# Substitutions in a minibinder against an archaeal PIN domain-containing protein

Target, a PIN domain-containing protein from Archaea: MRLKILTLDANVFIAALKADEEYSEECADILRKLPGKFVMAEPSIVYQEVCGTLARRVGIDVARKAEKLLDSMLHPRLVFECSSSFCKAAYSLCHEYNIYSVDALYLKVALDTRVILVSLDERDFINRVKRKNPPIEVYHVSEFPY

Starting binder: MTAEEVARARNRIREDPENASPEDLSIMLQFFRELMAFFGLTEEQLSDAFPEKVVAAVQKYGKQ

The two are predicted to dock like this:
């Protein structure tokens, strides 16, 4: 069985952790295959987006549990620090792909590592990226084939 | 080593496996060992995910 490396947008993690979110089961299914089928490559801002969103929308205790979960799933050598240098190298993707600023950080990780990009944001992220035919596999979570 | 250094080493090996530098192979060996320890994965599970030259370097280095 072949191990694959994915970059997951923050919304995949959030949906997996909130049962009332659209595509919650699909996202949870992806995470349940770790590490047997998948490992993840992520920008470090994934911690802020997942934990910050849960802290604001649900509560600090849930956010702390999400932090520990991310720590267990993300190998340090696959977490890309969102330094000023990294961000300076990434923002042109916003223009090239017509995507939001933070989404470009996930896309940069996926392009730099040449891995699979997965997100729930169909209109404003996935479809816009696919339109440019990047040299990576790109999926909305509902079409993820693995 | 950083995630960027690992990614670059992985990409350079994939582009030209026959001429992979000892430095890049060493980075991948360290990453491979760290990943196995972190997730409790076997060498076989990881060997299917990496170029044959990276696997060979890991096996050779592991015999030292």
């Amino acid at each position: 069985m072949r191990l694959k490396i994915l970059t997951l947008d923050a919304n995949v993690f959030i949906a997996a952790l909130k049962a009332d979110e659209e595509y919650s089961e699909e996202c949870a299914d992806i995470l349940r295959k770790l590490p047997g089928k998948f490992v993840m490559a992520e920008p470090s801002i994934v911690y802020q987006e997942v934990c910050g969103t849960l802290a604001r929308r649900v509560g600090i205790d849930v956010a702390r549990k999400a932090e520990k979960l991310l720590d267990s799933m993300l190998h340090p050598r696959l977490v890309f620090e969102c330094s000023s240098s990294f961000c300076k190298a990434a923002y042109s993707l916003c223009h090239e792909y017509n995507i939001y600023s933070v989404d470009a950080l996930y896309l940069k990780v996926a392009l730099d590592t040449r891995v699979i990009l997965v997100s729930l944001d169909e209109r404003d992220f996935i479809n816009r990226v696919k339109r440019k035919n990047p040299p990576i596999e790109v999926y909305h979570v509902s079409e993820f084939p693995y | 080593m950083t995630a960027e250094e690992v990614a670059r080493a992985r990409n350079r090996i994939r582009e030209d496996p026959e001429n992979a530098s000892p430095e890049d192979l060493s980075i991948m060996l360290q990453f491979f060992r760290e990943l196995m320890a972190f997730f409790g994965l076997t060498e076989e599970q990881l060997s299917d995910a990496f170029p044959e030259k990276v696997v060979a370097a890991v096996q050779k280095y592991g015999k030292q």

Every structure and binding outcome here is a computed prediction, not a measurement.

## 1. E34Y and F38Y

The starting binder is our initial reference. In its second helix, E34 rests against target H75 and forms a salt bridge with R77, while F38 touches target S72, L74 and H75. Both become tyrosine.

The predicted grip on the target loosens sharply. The mutant cannot be placed reliably, so its contacts are unknown. Losing the charge pair is a plausible cause, though the added hydroxyl at position 38 could contribute.

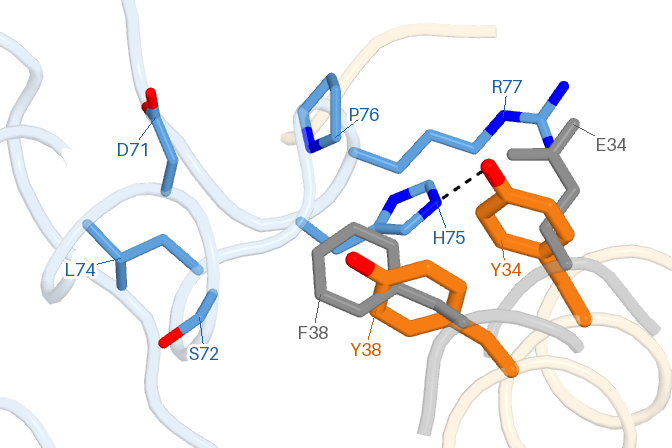
F38Y and E34Y near target D71, S72 and L74–R77, with old side chains gray, new ones orange and target residues blue. The close-ups each come from a single predicted structure, whose polar contacts are dashed; the text follows the consensus of the predictions, so the two can differ.

## 2. A3G, F39M and D48N

Binder A3, in the first helix, sits against target R77, L78 and F80. F39, in the second, meets target P35, V39, M73 and H75. D48, in the third, lies against target R2.

These substitutions are likely to be very detrimental to binding, and no dependable complex emerges. They remove a methyl group, an aromatic ring and a negative charge, and any of these losses could matter.

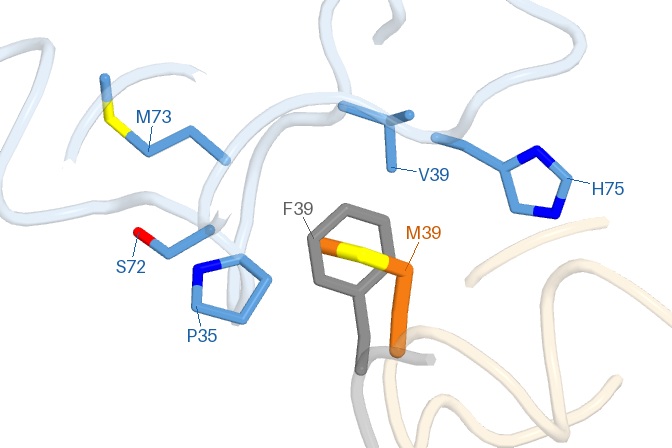
F39M with target P35, V39, S72, M73 and H75.

## 3. E4Q and F39L

Binder E4, in the first helix, touches target F80, and F39 spans target P35, V39, M73 and H75.

This mutant is predicted to bind less strongly than the reference. Q4 keeps F80 and adds a hydrogen bond to target D112, but L39 reaches only P35 and V39. Leucine seems too small to cover this largely hydrophobic patch, although its effect cannot be separated from that of E4Q.

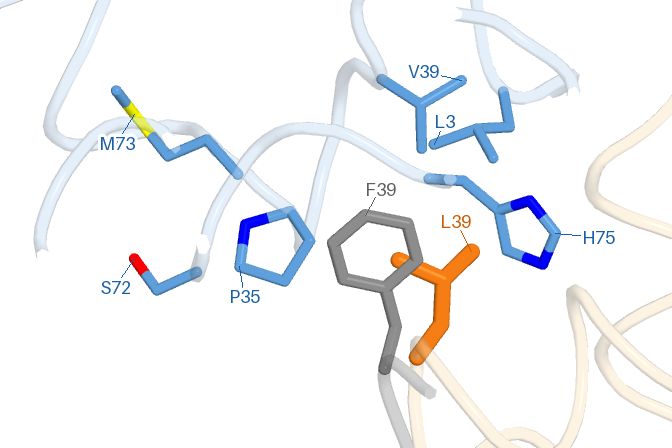
F39L with target L3, P35, V39, S72, M73 and H75.

## 4. R10K and L41I

Binder R10, in the first helix, hydrogen-bonds to the backbone of target T113. L41, in the loop after the second helix, touches target P35.

The computed effect on binding is strongly unfavorable, and the binder's position becomes uncertain. Both substitutions look conservative, but lysine has less reach than arginine and isoleucine branches nearer the backbone than leucine. Either difference could disturb the fit.

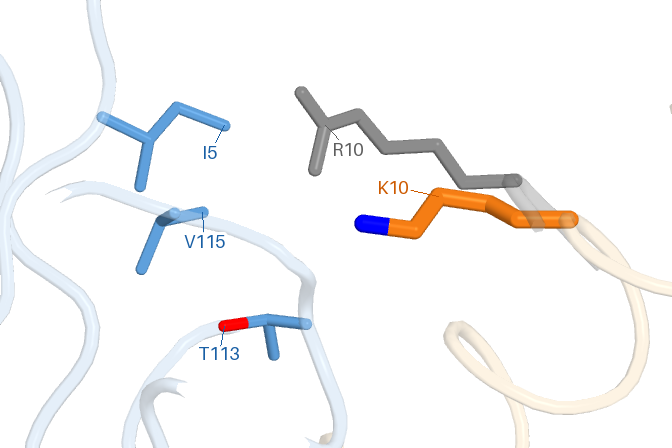
R10K overlaid on the reference pose, with target I5, T113 and V115.

## 5. E4P and L35Q

Binder E4 lies against target F80, and L35, in the second helix, against target H75.

Together these substitutions greatly lower predicted affinity, leaving no trustworthy model of the complex. Proline may distort the start of the first helix, while glutamine puts a polar amide where a hydrocarbon met the histidine.

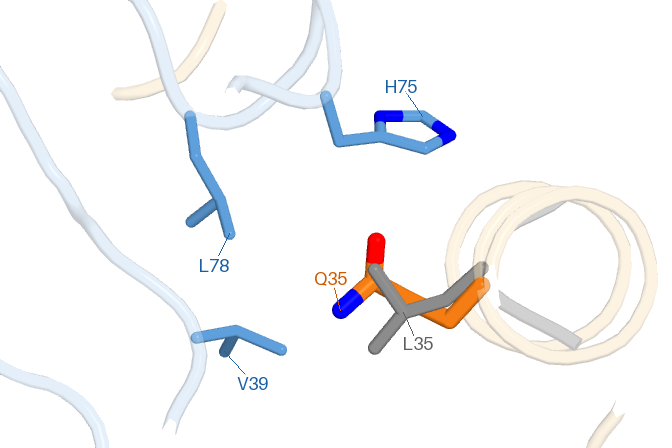
L35Q overlaid on the reference pose, with target V39, H75 and L78.

## 6. E34A and D48I

Binder E34 touches target H75 and pairs with R77, and D48 sits against target R2.

With these substitutions, the binder is expected to grip the target much worse, and its placement is unresolved. Each removes a carboxylate beside a target arginine, so lost electrostatic attraction is a reasonable inference. The starting binder remains the reference.

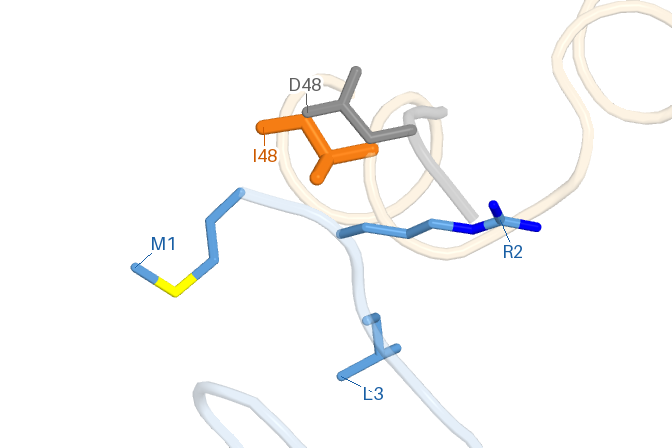
D48I overlaid on the reference pose, with target M1, R2 and L3.

## 7. L46I

Binder L46, in the third helix, only grazes target L3.

The modelled grip on the target tightens. I46 itself makes no lasting target contact. Elsewhere, binder L41 gains a contact with target L3, and binder R14 comes against target R114 as N11 loses its packing there. The benefit is presumably indirect, perhaps a small shift in how the helices sit. L46I is carried forward in the new reference.

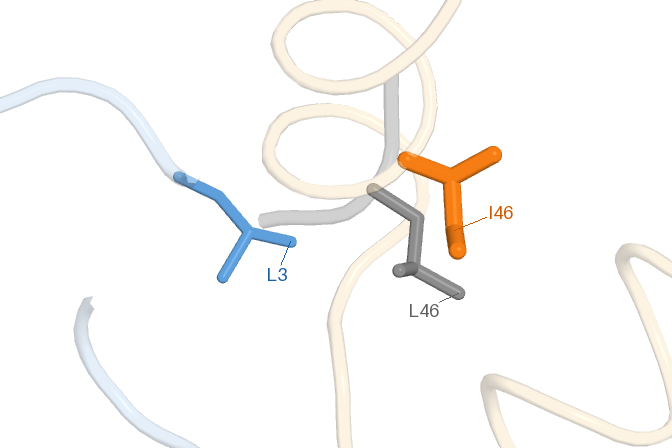
L46I beside target L3.

## 8. F38R, F39W and P51G

In the reference, binder F38 touches target L74 and H75, and F39 covers target P35, V39, M73 and H75. P51, in the loop after the third helix, has no persistent contact with the target.

The combination is likely to be beneficial for binding. R38 stays against H75 and hydrogen-bonds to the backbone of target D71 and L74. W39 keeps the phenylalanine's partners and adds L74, while G51 stays clear of the target. Binder A3 also gains target V79, and binder Q45 now touches target L3 and hydrogen-bonds to the backbone of G36.

Arginine suits the backbone carbonyls available at the end of a target helix, and tryptophan offers a broader surface to the hydrophobic patch. Both are plausible contributors, but neither is tested alone. All three substitutions join the reference.

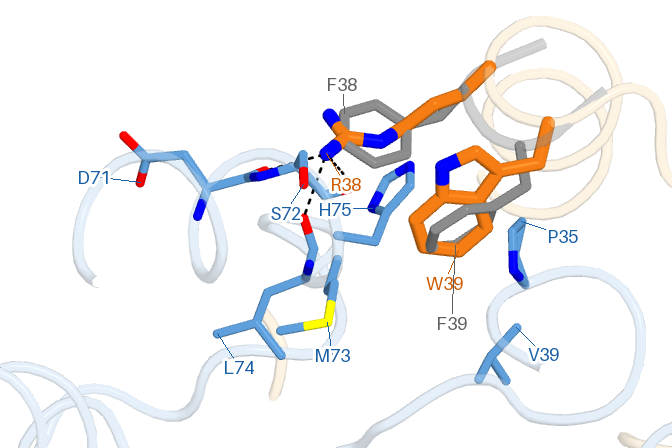
F39W and F38R with target P35, V39 and D71–H75.

## 9. A3S, F32I and R38K

Binder A3 nestles against target R77 through F80. F32, in the second helix, makes no consistent target contact, and R38 bonds to the backbone of target D71 and L74 while touching H75.

Binding is predicted to be weaker than for the reference. S3 gains hydrogen bonds to the target backbone from P76 to V79, and I32 stays out of the interface. K38 keeps L74 and H75 but loses the D71 bond, and binder L41 loses target L3. Lysine probably cannot bridge backbone groups as arginine's broad guanidinium does. Notice that new hydrogen bonds need not make a better design overall.

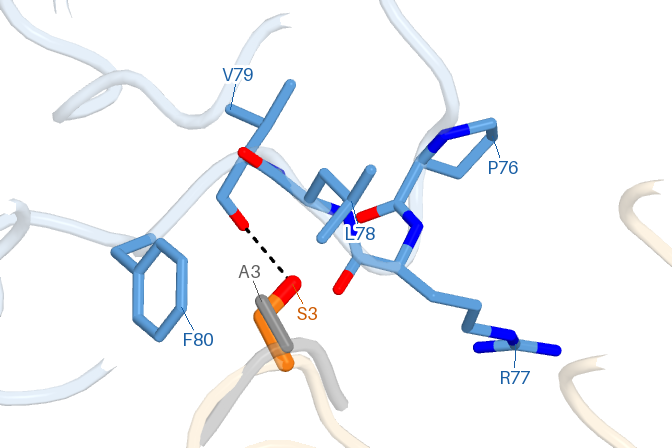
A3S with target P76–F80.

## 10. A3M, R14E and R38K

Binder A3 is close against target R77 through F80, and R38 bonds to target D71 and L74. R14, in the first helix, brings its positive charge near that of target R114.

The predicted effect is strongly unfavorable, with no credible binding arrangement. Reversing the charge at position 14 might seem helpful, but any benefit could be hidden by methionine crowding the alanine's site or by lysine's shorter reach.

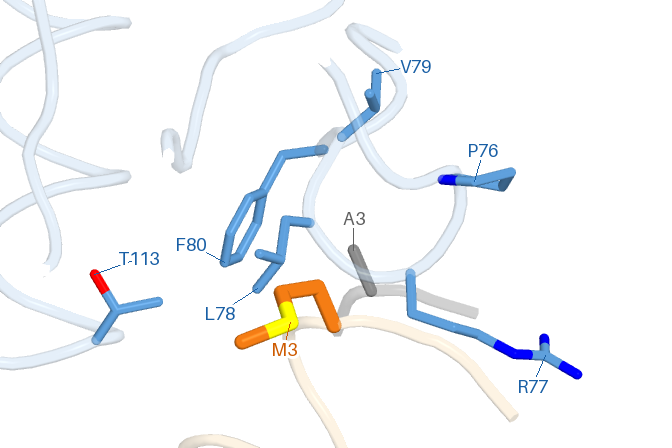
A3M with target P76–F80 and T113.

## 11. E4I, Q30F and A49W

Binder E4 touches target F80, and Q30, in the second helix, just brushes target R77. A49, in the third helix, fits against target L3 and I5.

These substitutions sharply reduce expected affinity, and the complex cannot be modelled with confidence. Tryptophan may be too large for the alanine's space, though the other changes could share the blame. A hydrophobic surface does not necessarily have room for more hydrophobic bulk.

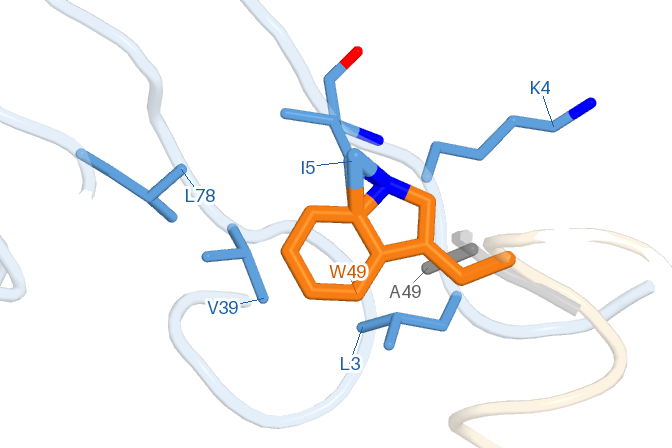
A49W with target L3, K4, I5, V39 and L78.

## 12. D48W

Binder D48 lies against R2, near the target's amino terminus.

With D48W, the binder is predicted to grip the target far worse. W48 still touches R2, so the contacts alone do not explain the drop. The loss of negative charge beside the arginine may, and it is shared by the asparagine and isoleucine mutants. Here the cost can be assigned to position 48 alone.

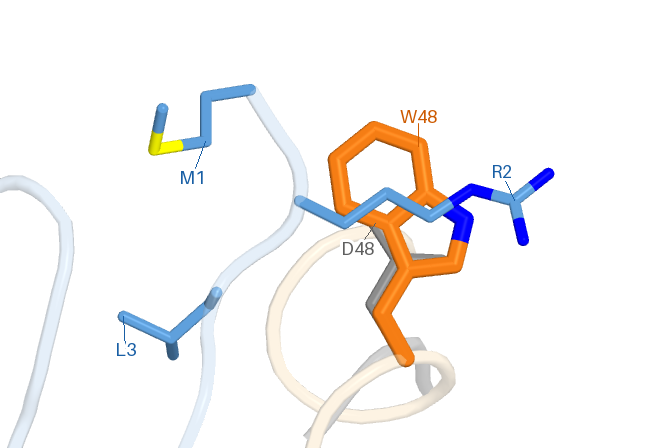
D48W with target M1, R2 and L3.

## 13. F31L, L41A and D48H

Binder F31, in the second helix, touches target H75, R77 and L78. L41 meets target L3, and D48 meets target R2.

The computed grip loosens greatly, and no reliable placement is found. Histidine again removes the acid beside R2, and alanine is probably too short to reach L3. With those changes present, we learn little about F31L itself.

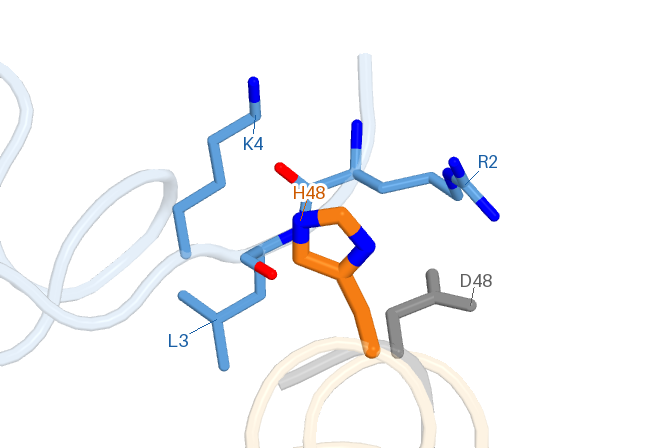
D48H overlaid on the reference pose, with target R2, L3 and K4.

## 14. A3V, F31E and F50V

Binder A3 sits against target R77 through F80, F31 against target H75, R77 and L78, and F50, in the third helix, against target I5.

This set is likely to be highly detrimental to binding, and the mutant's contacts cannot be determined. Valine may crowd position 3 yet leave a gap at position 50, while glutamate brings charge near the nonpolar target L78.

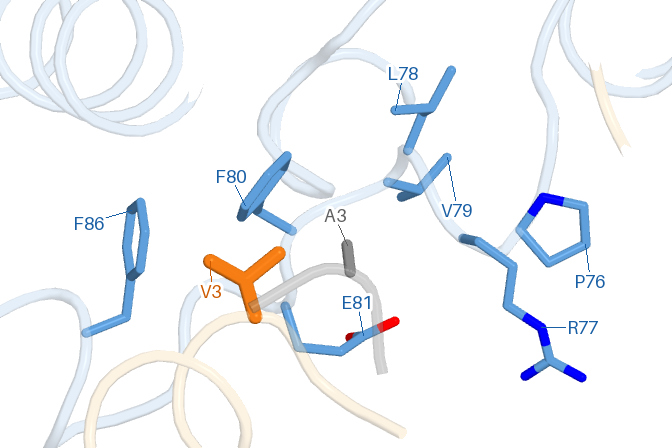
A3V overlaid on the reference pose, with target P76–E81 and F86.

## 15. R10L and F31L

Binder R10 hydrogen-bonds to the backbone of target T113, and F31 touches target H75, R77 and L78.

This mutant is predicted to bind more strongly than the reference. L10 has no stable target contact, L31 keeps only R77, and binder A3 loses R77. However, binder R14 takes over the bond to the T113 backbone, and binder E4 gains target F86.

The smaller side chains may let the first helix settle differently, though neither can be credited alone. The result suggests that R10 is replaceable and that F31L was not the main problem in mutant 13. Both substitutions enter the reference.

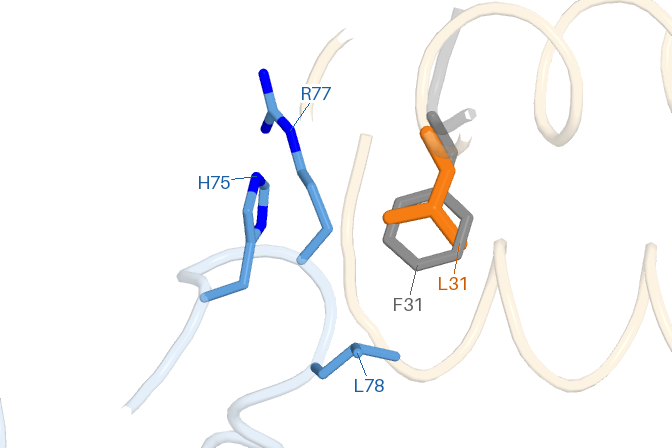
F31L with target H75, R77 and L78.

## 16. E4D and L31Y

Binder E4 lies against target F80 and F86, and L31 against target R77.

The predicted effect on binding is strongly unfavorable. Y31 touches R77 and L78, and binder E15 gains a salt bridge to target R114. D4, however, loses both phenylalanines and places its negative charge near target D112. Lost packing and repulsion plausibly outweigh the gains, though the tyrosine may also carry a cost. The reference is unchanged.

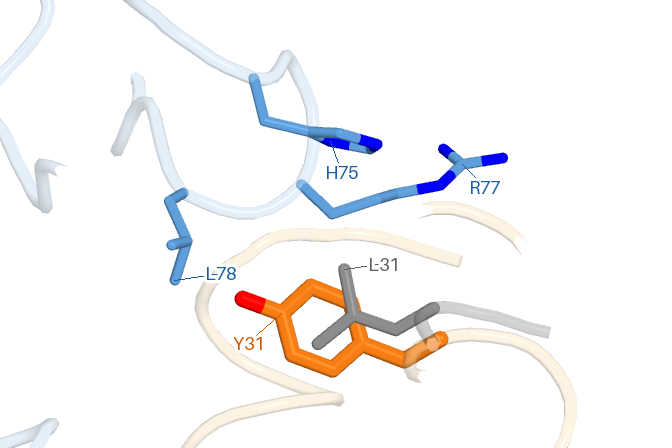
L31Y with target H75, R77 and L78.

## What this target wants from a binder

The best design is mutant 15, which carries R10L, F31L, F38R, F39W, L46I and P51G. It is predicted to bind far better than the starting binder, with a confidently modelled interface.

Final binder: MTAEEVARALNRIREDPENASPEDLSIMLQLFRELMARWGLTEEQISDAFGEKVVAAVQKYGKQ

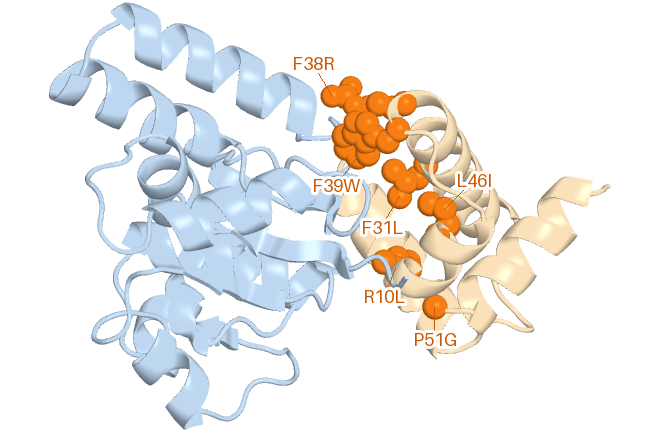
The whole final complex, with the target pale blue, the binder pale orange and side chains that differ from the start as orange spheres.

In the binder's second helix, the predictions favor a large aromatic at position 39, covering target P35, V39 and M73–H75, and arginine at 38, bonding to the backbone of target D71 and L74. They also favor keeping L35 against target H75 and E34 paired with target R77. Leucine is enough at position 31.

In the first helix, they favor alanine at position 3, beside target L78–F80, and glutamate at 4, long enough to meet target F80 and F86. Binder N11 and R14 supply hydrogen bonds to the backbone of target D112 and T113.

In and around the third helix, they favor keeping aspartate at 48 beside target R2, with binder L41, Q45, A49 and F50 covering target L3 and I5. Isoleucine at 46 appears to help indirectly.

The predictions argue against removing the acids beside the target's arginines, enlarging the snug alanines at 3 and 49, shortening the side chains at 38 and 39, or bringing negative charge close to target D112. Only L46I and D48W are tested alone, so the other preferences remain inferences from combined substitutions and modelled contacts.